Biochemist: Which surface of the target does the binder cover, and what are the sequences?

Structural biologist: The target is a helix-turn-helix domain-containing protein from Methylobacterium. An antibody Fv covers a patch of charged and hydrophobic side chains on its helices and loops, reaching toward the C-terminal tail. Every structure here is a model, and every outcome a prediction drawn from those models.

Biochemist: So the target reads: MNPRPAPLLNTVAATQSRLGLGRTKVLALVKAQDLEAVKVGRRTLVTEASIERLVDRLPRVGAATTRISK

And the starting Fv reads: VH: QVQLVQSGGGVVQPRRSLRLSCAASGFTFSDYEMHWVRQAPGKGLEWVAVIGRSGSYQYYADSVKGRFTVSRDNSKNTLYLQMNSLRAEDTSVYYCARANYVELDGLSFSIHFDTWGQGTLVTVSS VL: QPVLTQPPSASGSPGQRVTISCSGSSSNIGRNYMNWYQQLPGTAPKLLIYSNNKRPSGVPDRFSGSKSGTSASLAISGLQSEDEAVYYCAASENRNLGSVVFGGGTKLTVL

Structural biologist: Yes. HC and LC mark the heavy and light chains, each numbered sequentially. Residues without a chain label are the target's.

Biochemist: What happens with HC S54E, Y101I and F109D, plus LC R55I?

Structural biologist: In CDR-H3, HC Tyr101 hydrogen-bonds to the Arg57 backbone and lies against Pro59, while HC Phe109 covers Leu58 and Pro59. HC Ser54 grazes Asp56, and LC Arg55 has no steady partner. Predicted affinity is lower, with no reliable pose. Trading aromatic cover for a carboxylate beside hydrophobic residues may contribute.

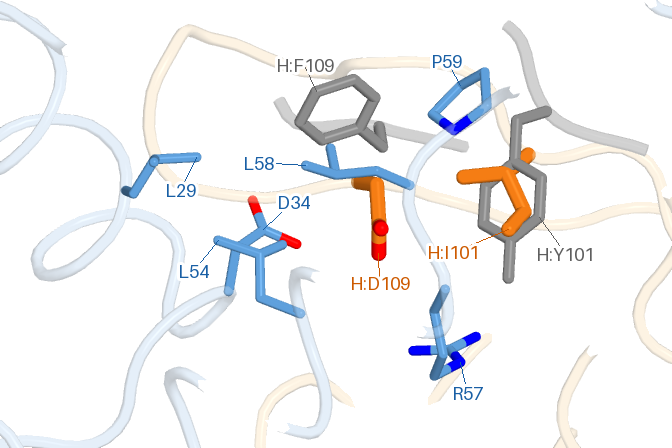
HC Y101I and F109D near target Arg57, Leu58 and Pro59, with old side chains gray, new ones orange and target residues blue. The close-ups each come from a single predicted structure, whose polar contacts are dashed; some don't hold up in repeat predictions, and the text doesn't count them.

Biochemist: And HC S108P with LC L97S?

Structural biologist: HC Ser108 in CDR-H3 brushes Asp34, and LC Leu97 in CDR-L3 rests on Arg53. The prediction is about level. The proline meets Leu58 and Pro59, but HC Phe109 loses Pro59 and the new serine hardly reaches Arg53, so gains and losses may cancel.

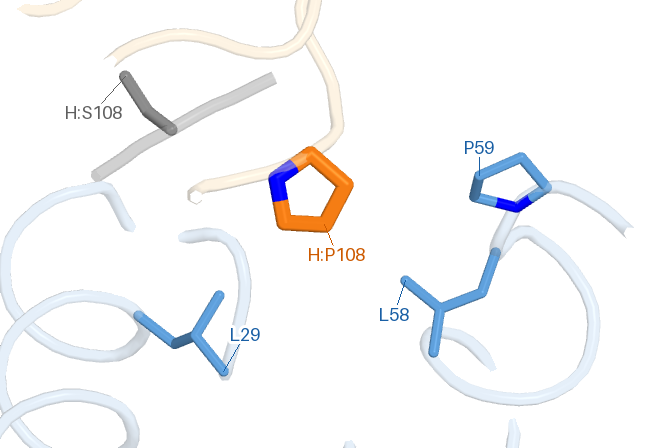
HC S108P beside target Leu29, Leu58 and Pro59.

Biochemist: HC S54R with LC L97E?

Structural biologist: These replace the light touch on Asp56, from CDR-H2, and the packing against Arg53. The variant is less likely to bind, by the model. The charges look complementary, but no dependable pose emerges to explain the result.

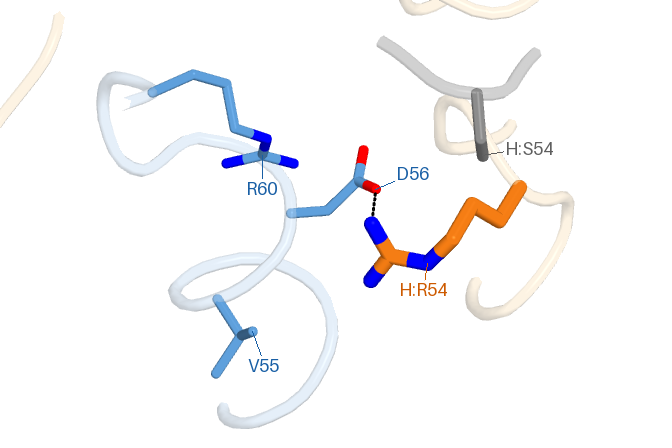
HC S54R near target Asp56 and Arg60.

Biochemist: HC Y57N, Q58K and F109L, with LC R31G?

Structural biologist: HC Tyr57 in CDR-H2 leans on Arg53, HC Gln58 has no steady contact, and HC Phe109 covers Leu58 and Pro59. LC Arg31 in CDR-L1 touches Lys31 and bonds to its backbone. This comes out behind in the prediction, its pose uncertain. Shrinking several contacting side chains probably sacrifices packing.

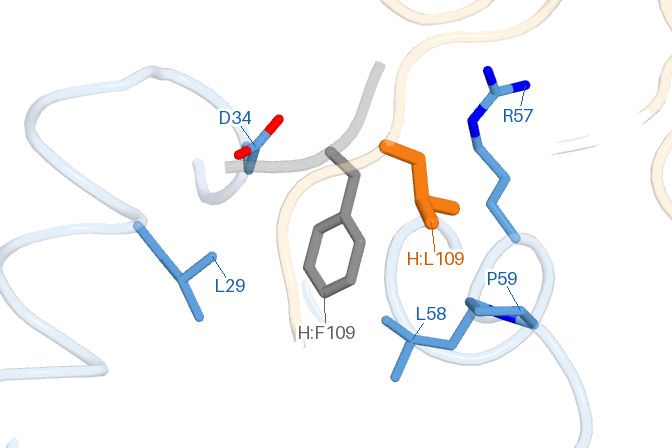
HC F109L near target Arg57, Leu58 and Pro59.

Biochemist: HC H112A with LC N96G?

Structural biologist: HC His112 in CDR-H3 has no steady partner. LC Asn96 in CDR-L3 hydrogen-bonds to Arg53 and the backbones of Asp34 and Ser50. Predicted affinity is essentially unchanged. The glycine makes a backbone bond with Gln33, and new packing around Ile68 perhaps offsets the lost network.

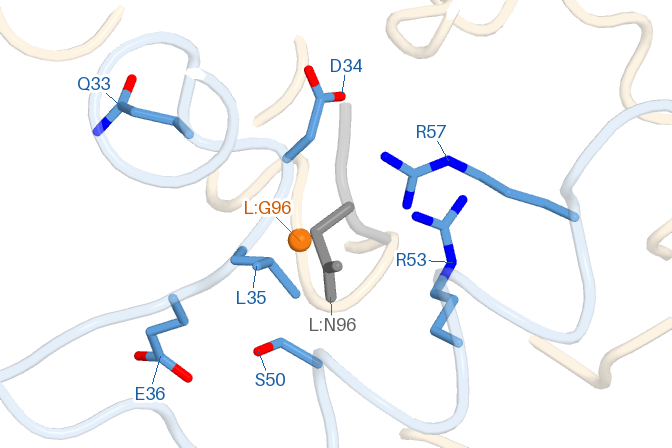
LC N96G among target Gln33, Asp34, Ser50 and Arg53.

Biochemist: HC R53G with HC G106R?

Structural biologist: HC Arg53 in CDR-H2 bonds to the backbones of Asp56 and Leu58 and lies against the like-charged Arg60. HC Gly106 in CDR-H3 skims Lys25. The pair is predicted to destabilize the complex. No pose is trustworthy, but I suspect lost hydrogen bonds or a new positive charge near Lys25.

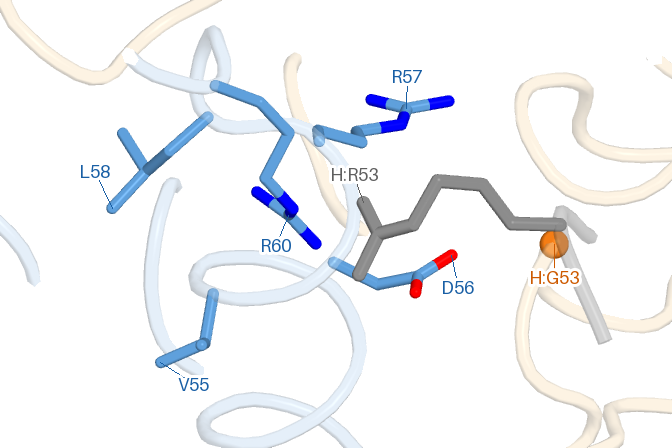
HC R53G beside target Asp56, Leu58 and Arg60.

Biochemist: LC Y50F with LC L97Y?

Structural biologist: LC Tyr50, a framework residue, sits against Thr66, and LC Leu97 against Arg53. Predicted affinity is higher, making this the running best. The phenylalanine reaches both Thr66 and Ile68, the tyrosine keeps Arg53, and HC Asp114 gains a bond to Thr66. A less polar ring may suit Ile68, and aromatics pack well against arginine, though neither mutation is isolated.

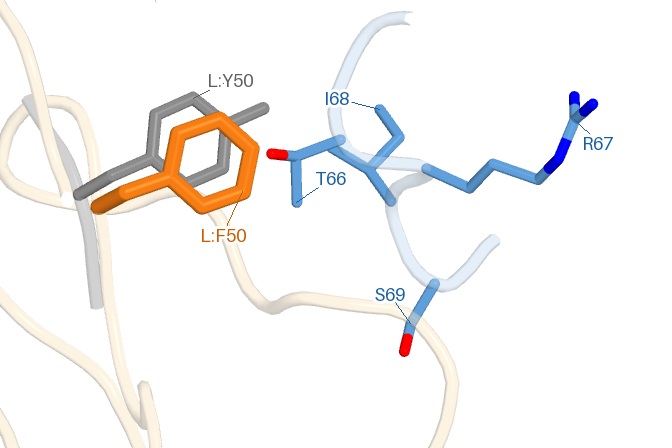
LC Y50F beside target Thr66 and Ile68.

Biochemist: On that background, HC Y57F with LC N96G?

Structural biologist: HC Tyr57 touches Arg53, and LC Asn96 holds its network with Asp34, Ser50 and Arg53. This is predicted to bind worse. The phenylalanine keeps Arg53 and adds Asp56, but the glycine makes only glancing contacts, and HC Tyr101 loses Pro59. Since N96G appeared in a neutral variant earlier, its cost may depend on context.

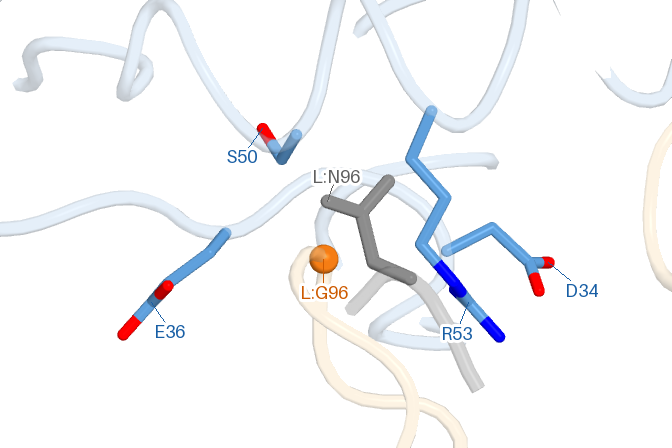
LC N96G near target Asp34, Ser50 and Arg53.

Biochemist: HC L107V, with LC R31E, F50Y and R55S?

Structural biologist: In the running best, HC Leu107 of CDR-H3 nestles among Leu21, Leu29 and Leu58. LC Arg31 grazes Lys31, LC Phe50 covers Thr66 and Ile68, and LC Arg55 pairs backbones with Ser69. Predicted affinity is much lower, and the pose is unresolved. Valine may be too short for that leucine cluster, among other possible causes.

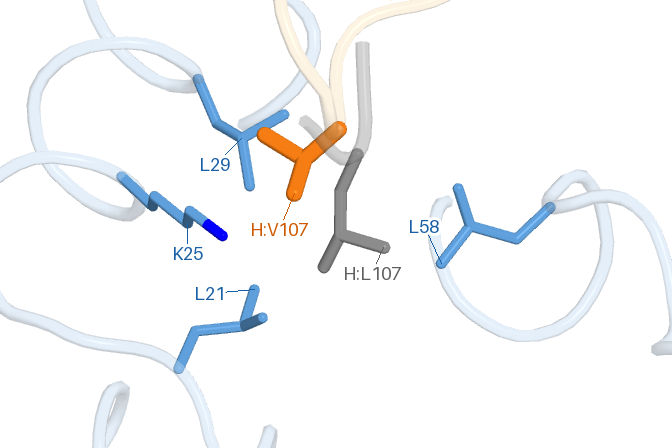
HC L107V among target Leu21, Leu29 and Leu58.

Biochemist: HC N100E with HC F109I?

Structural biologist: HC Asn100 in CDR-H3 bonds to the Ala64 backbone and touches Thr65. HC Phe109 spans Arg57, Leu58 and Pro59. The variant falls behind in the prediction. Glutamate keeps only Thr65 and isoleucine only Leu58, suggesting that the amide and the broad ring fit better.

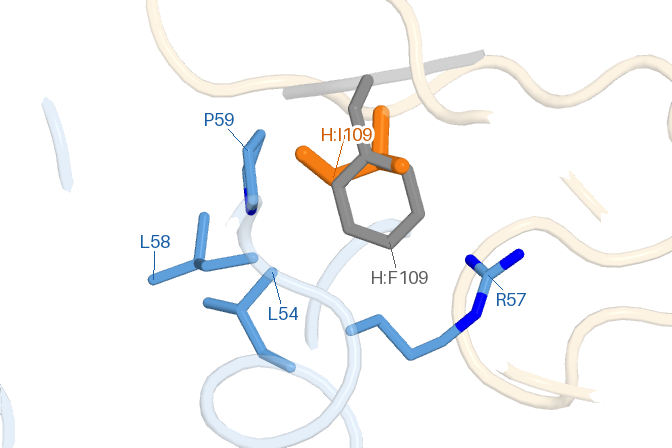
HC F109I beside target Arg57, Leu58 and Pro59.

Biochemist: HC Y32E and G52H, with LC F50I and N96D?

Structural biologist: HC Tyr32 in CDR-H1 bonds to the Ala64 backbone, and HC Gly52 brushes Asp56. LC Phe50 covers Thr66 and Ile68, and LC Asn96 ties together Asp34, Ser50 and Arg53. By the model, binding is far less likely, with no settled pose. One suspect is the aspartate, which lacks the amide's hydrogen-bond donor and could repel Asp34.

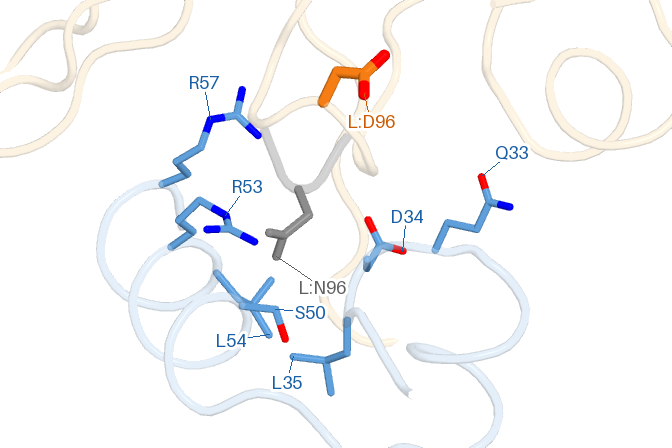
LC N96D near target Asp34, Ser50 and Arg53.

Biochemist: HC L107R with LC P56Q?

Structural biologist: HC Leu107 occupies the leucine cluster, and the backbone of LC Pro56 in CDR-L2 bonds to Ser69. These are predicted to destabilize the complex greatly. No credible pose results, but burying a charge among leucines would plausibly be costly.

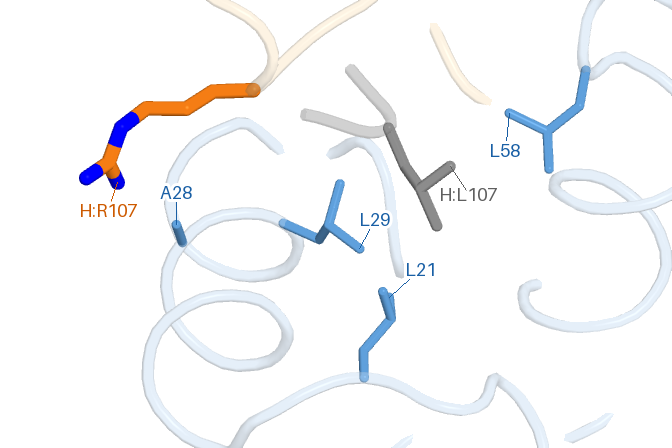
HC L107R among target Leu21, Leu29 and Leu58.

Biochemist: HC E33G and H112Y, with LC F50Y and Y97L?

Structural biologist: HC Glu33 in CDR-H1 forms a salt bridge with Arg57, and HC His112 now bonds to Thr66. LC Phe50 meets Thr66 and Ile68, and LC Tyr97 meets Arg53. The variant is predicted to bind far worse and cannot be placed reliably. Removing the salt bridge while undoing both earlier LC mutations probably costs too much.

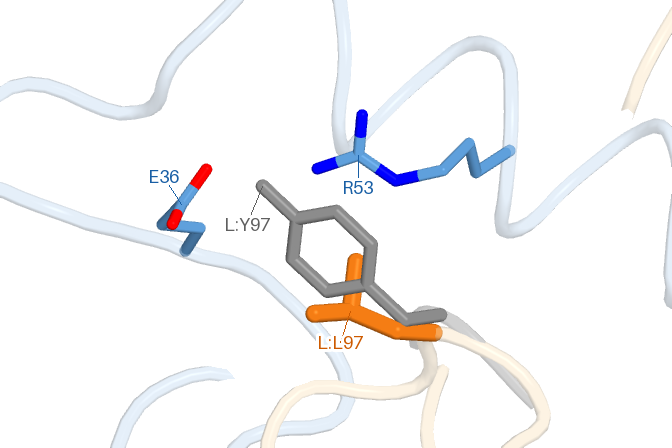
LC Y97L near target Glu36 and Arg53.

Biochemist: LC Y33R with LC P56Y?

Structural biologist: LC Tyr33 in CDR-L1 has no steady contact, and LC Pro56 has its backbone bond to Ser69. This comes out ahead in the prediction and becomes the running best. The arginine finds no partner either, while the tyrosine keeps Ser69 and adds packing against Thr66. Elsewhere, HC Asp105 gains a salt bridge with Lys25, and HC Asn100 a bond to Thr66. Fuller coverage of the tail may help, though an indirect effect of Y33R remains possible.

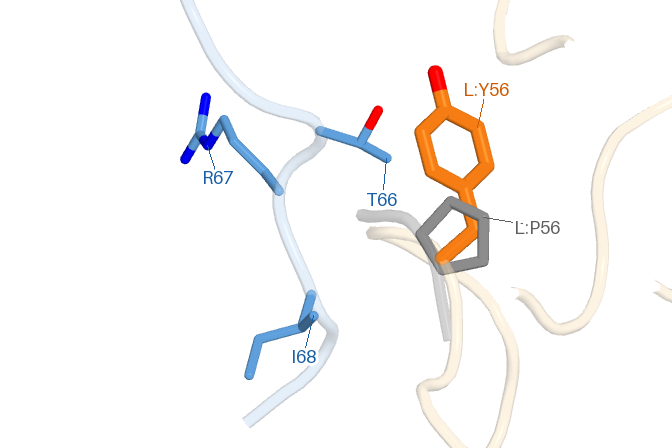
LC P56Y beside target Thr66, Arg67 and Ile68.

Biochemist: From there, HC N100D with LC R31Y, R95N and G98F?

Structural biologist: HC Asn100 bonds to Ala64 and Thr66, and LC Arg31 touches Ala32 and Gln33. In CDR-L3, LC Arg95 forms a salt bridge with Asp34 and hydrogen bonds with Ala32 and Arg57, while LC Gly98 skims Arg57. Predicted affinity drops sharply, leaving no clear pose. Losing the salt bridge or crowding Arg57 could each contribute.

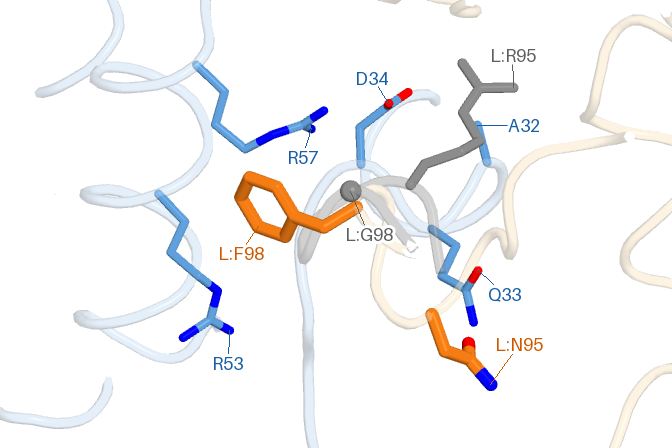
LC R95N and G98F near target Ala32, Asp34 and Arg57.

Biochemist: HC N100I with LC R95S?

Structural biologist: The same asparagine holds Ala64 and Thr66, and the same arginine holds Asp34 and Ala32. The model makes binding much less likely and offers no firm pose. Isoleucine's side chain cannot hydrogen-bond, and serine is short and uncharged, so both anchors are presumably weakened.

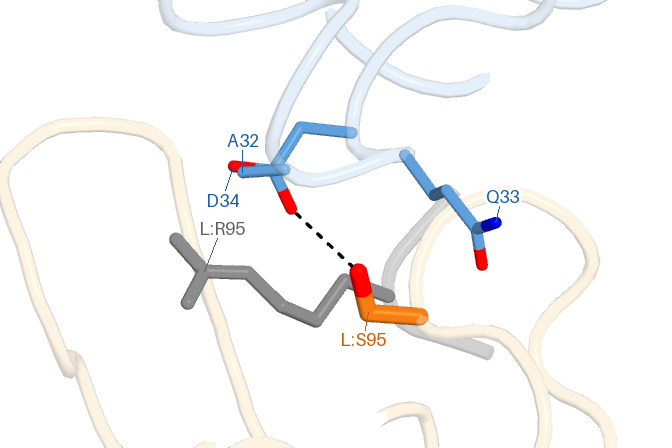
LC R95S near target Ala32, Gln33 and Asp34.

Biochemist: HC Y57V with HC N100D?

Structural biologist: HC Tyr57 now lies against both Arg53 and Arg57, and HC Asn100 bonds to the tail. This finishes far behind in the prediction, again with an uncertain pose. Valine probably cannot span those arginines, and aspartate cannot donate a bond to a backbone carbonyl.

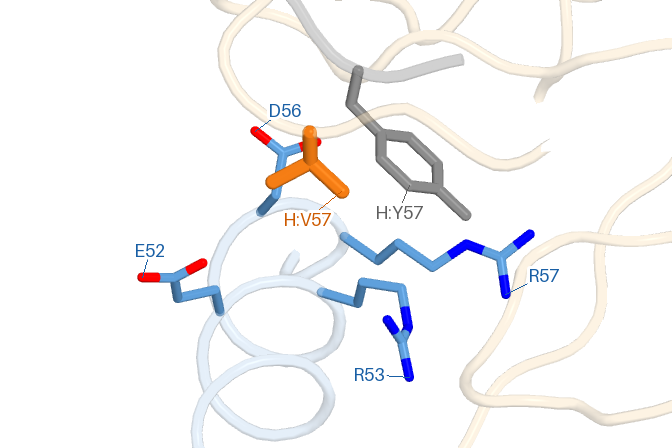
HC Y57V near target Arg53 and Arg57.

Biochemist: HC R53Y, I111E and D114E, with LC R31L?

Structural biologist: HC Arg53 bonds to the Asp56 and Leu58 backbones beside Arg60. In CDR-H3, HC Ile111 grazes Arg57 and HC Asp114 bonds to Thr66. LC Arg31 touches Ala32 and bonds to Gln33. The set is predicted to stabilize the complex and is carried forward. HC Tyr53 bonds to the Arg57 and Leu58 backbones and lies against Arg60, while HC Glu111 forms a salt bridge with Arg57. HC Glu114 lets go of Thr66, and LC Leu31 keeps only Ala32. Better charge matching likely outweighs those losses, though no single mutation can take the credit.

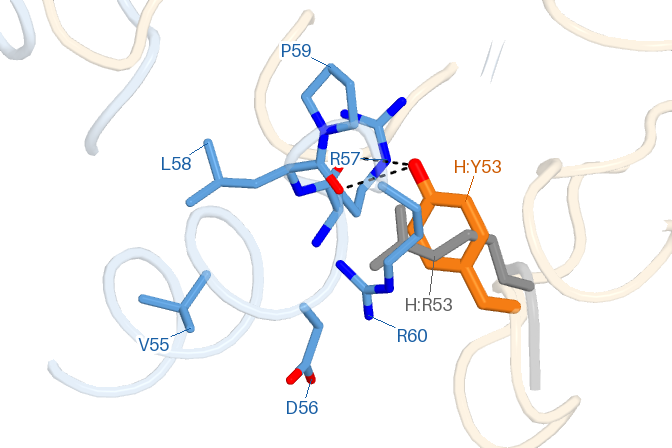
HC R53Y beside target Arg57, Leu58 and Arg60.

Biochemist: Which design is best overall?

Structural biologist: That last variant, carrying HC R53Y, I111E and D114E, and LC R31L, Y33R, Y50F, P56Y and L97Y. It is predicted to bind far better than the start, with moderate confidence in its interface.

Its sequence is: VH: QVQLVQSGGGVVQPRRSLRLSCAASGFTFSDYEMHWVRQAPGKGLEWVAVIGYSGSYQYYADSVKGRFTVSRDNSKNTLYLQMNSLRAEDTSVYYCARANYVELDGLSFSEHFETWGQGTLVTVSS VL: QPVLTQPPSASGSPGQRVTISCSGSSSNIGLNRMNWYQQLPGTAPKLLIFSNNKRYSGVPDRFSGSKSGTSASLAISGLQSEDEAVYYCAASENRNYGSVVFGGGTKLTVL

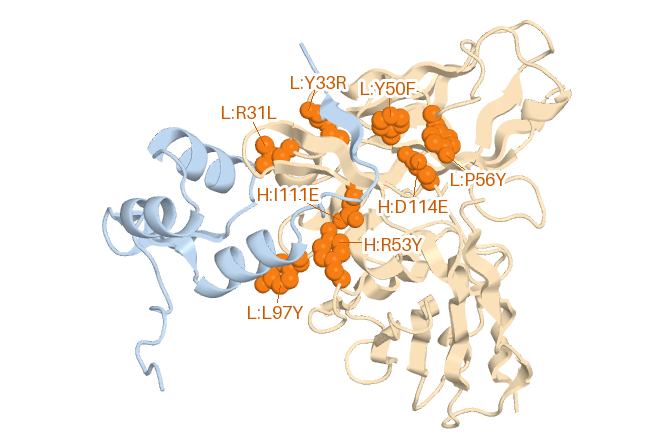
The final complex, with the target pale blue, the binder pale orange and side chains that differ from the start as orange spheres.

Biochemist: So what does this target want from a binder?

Structural biologist: The predictions favor acidic side chains facing Arg57, at HC 33 and 111, and facing Lys25, at HC 105. They favor leucine at HC 107 for the leucine cluster, phenylalanine at HC 109 over Leu58 and Pro59, and tyrosines at HC 53, HC 57 and LC 97 against the arginines. Around Asp34, they prefer LC Arg95 and usually LC Asn96. Aromatics at LC 50 and 56 accompanied predicted gains along the tail, though neither is a main contact in the final model.

They argue against charges on the hydrophobic patch, like charges side by side, and smaller replacements for HC Phe109 or LC Arg95. Every variant replacing HC Asn100 also falls behind. Because the mutations always come in groups, each of these preferences is an inference.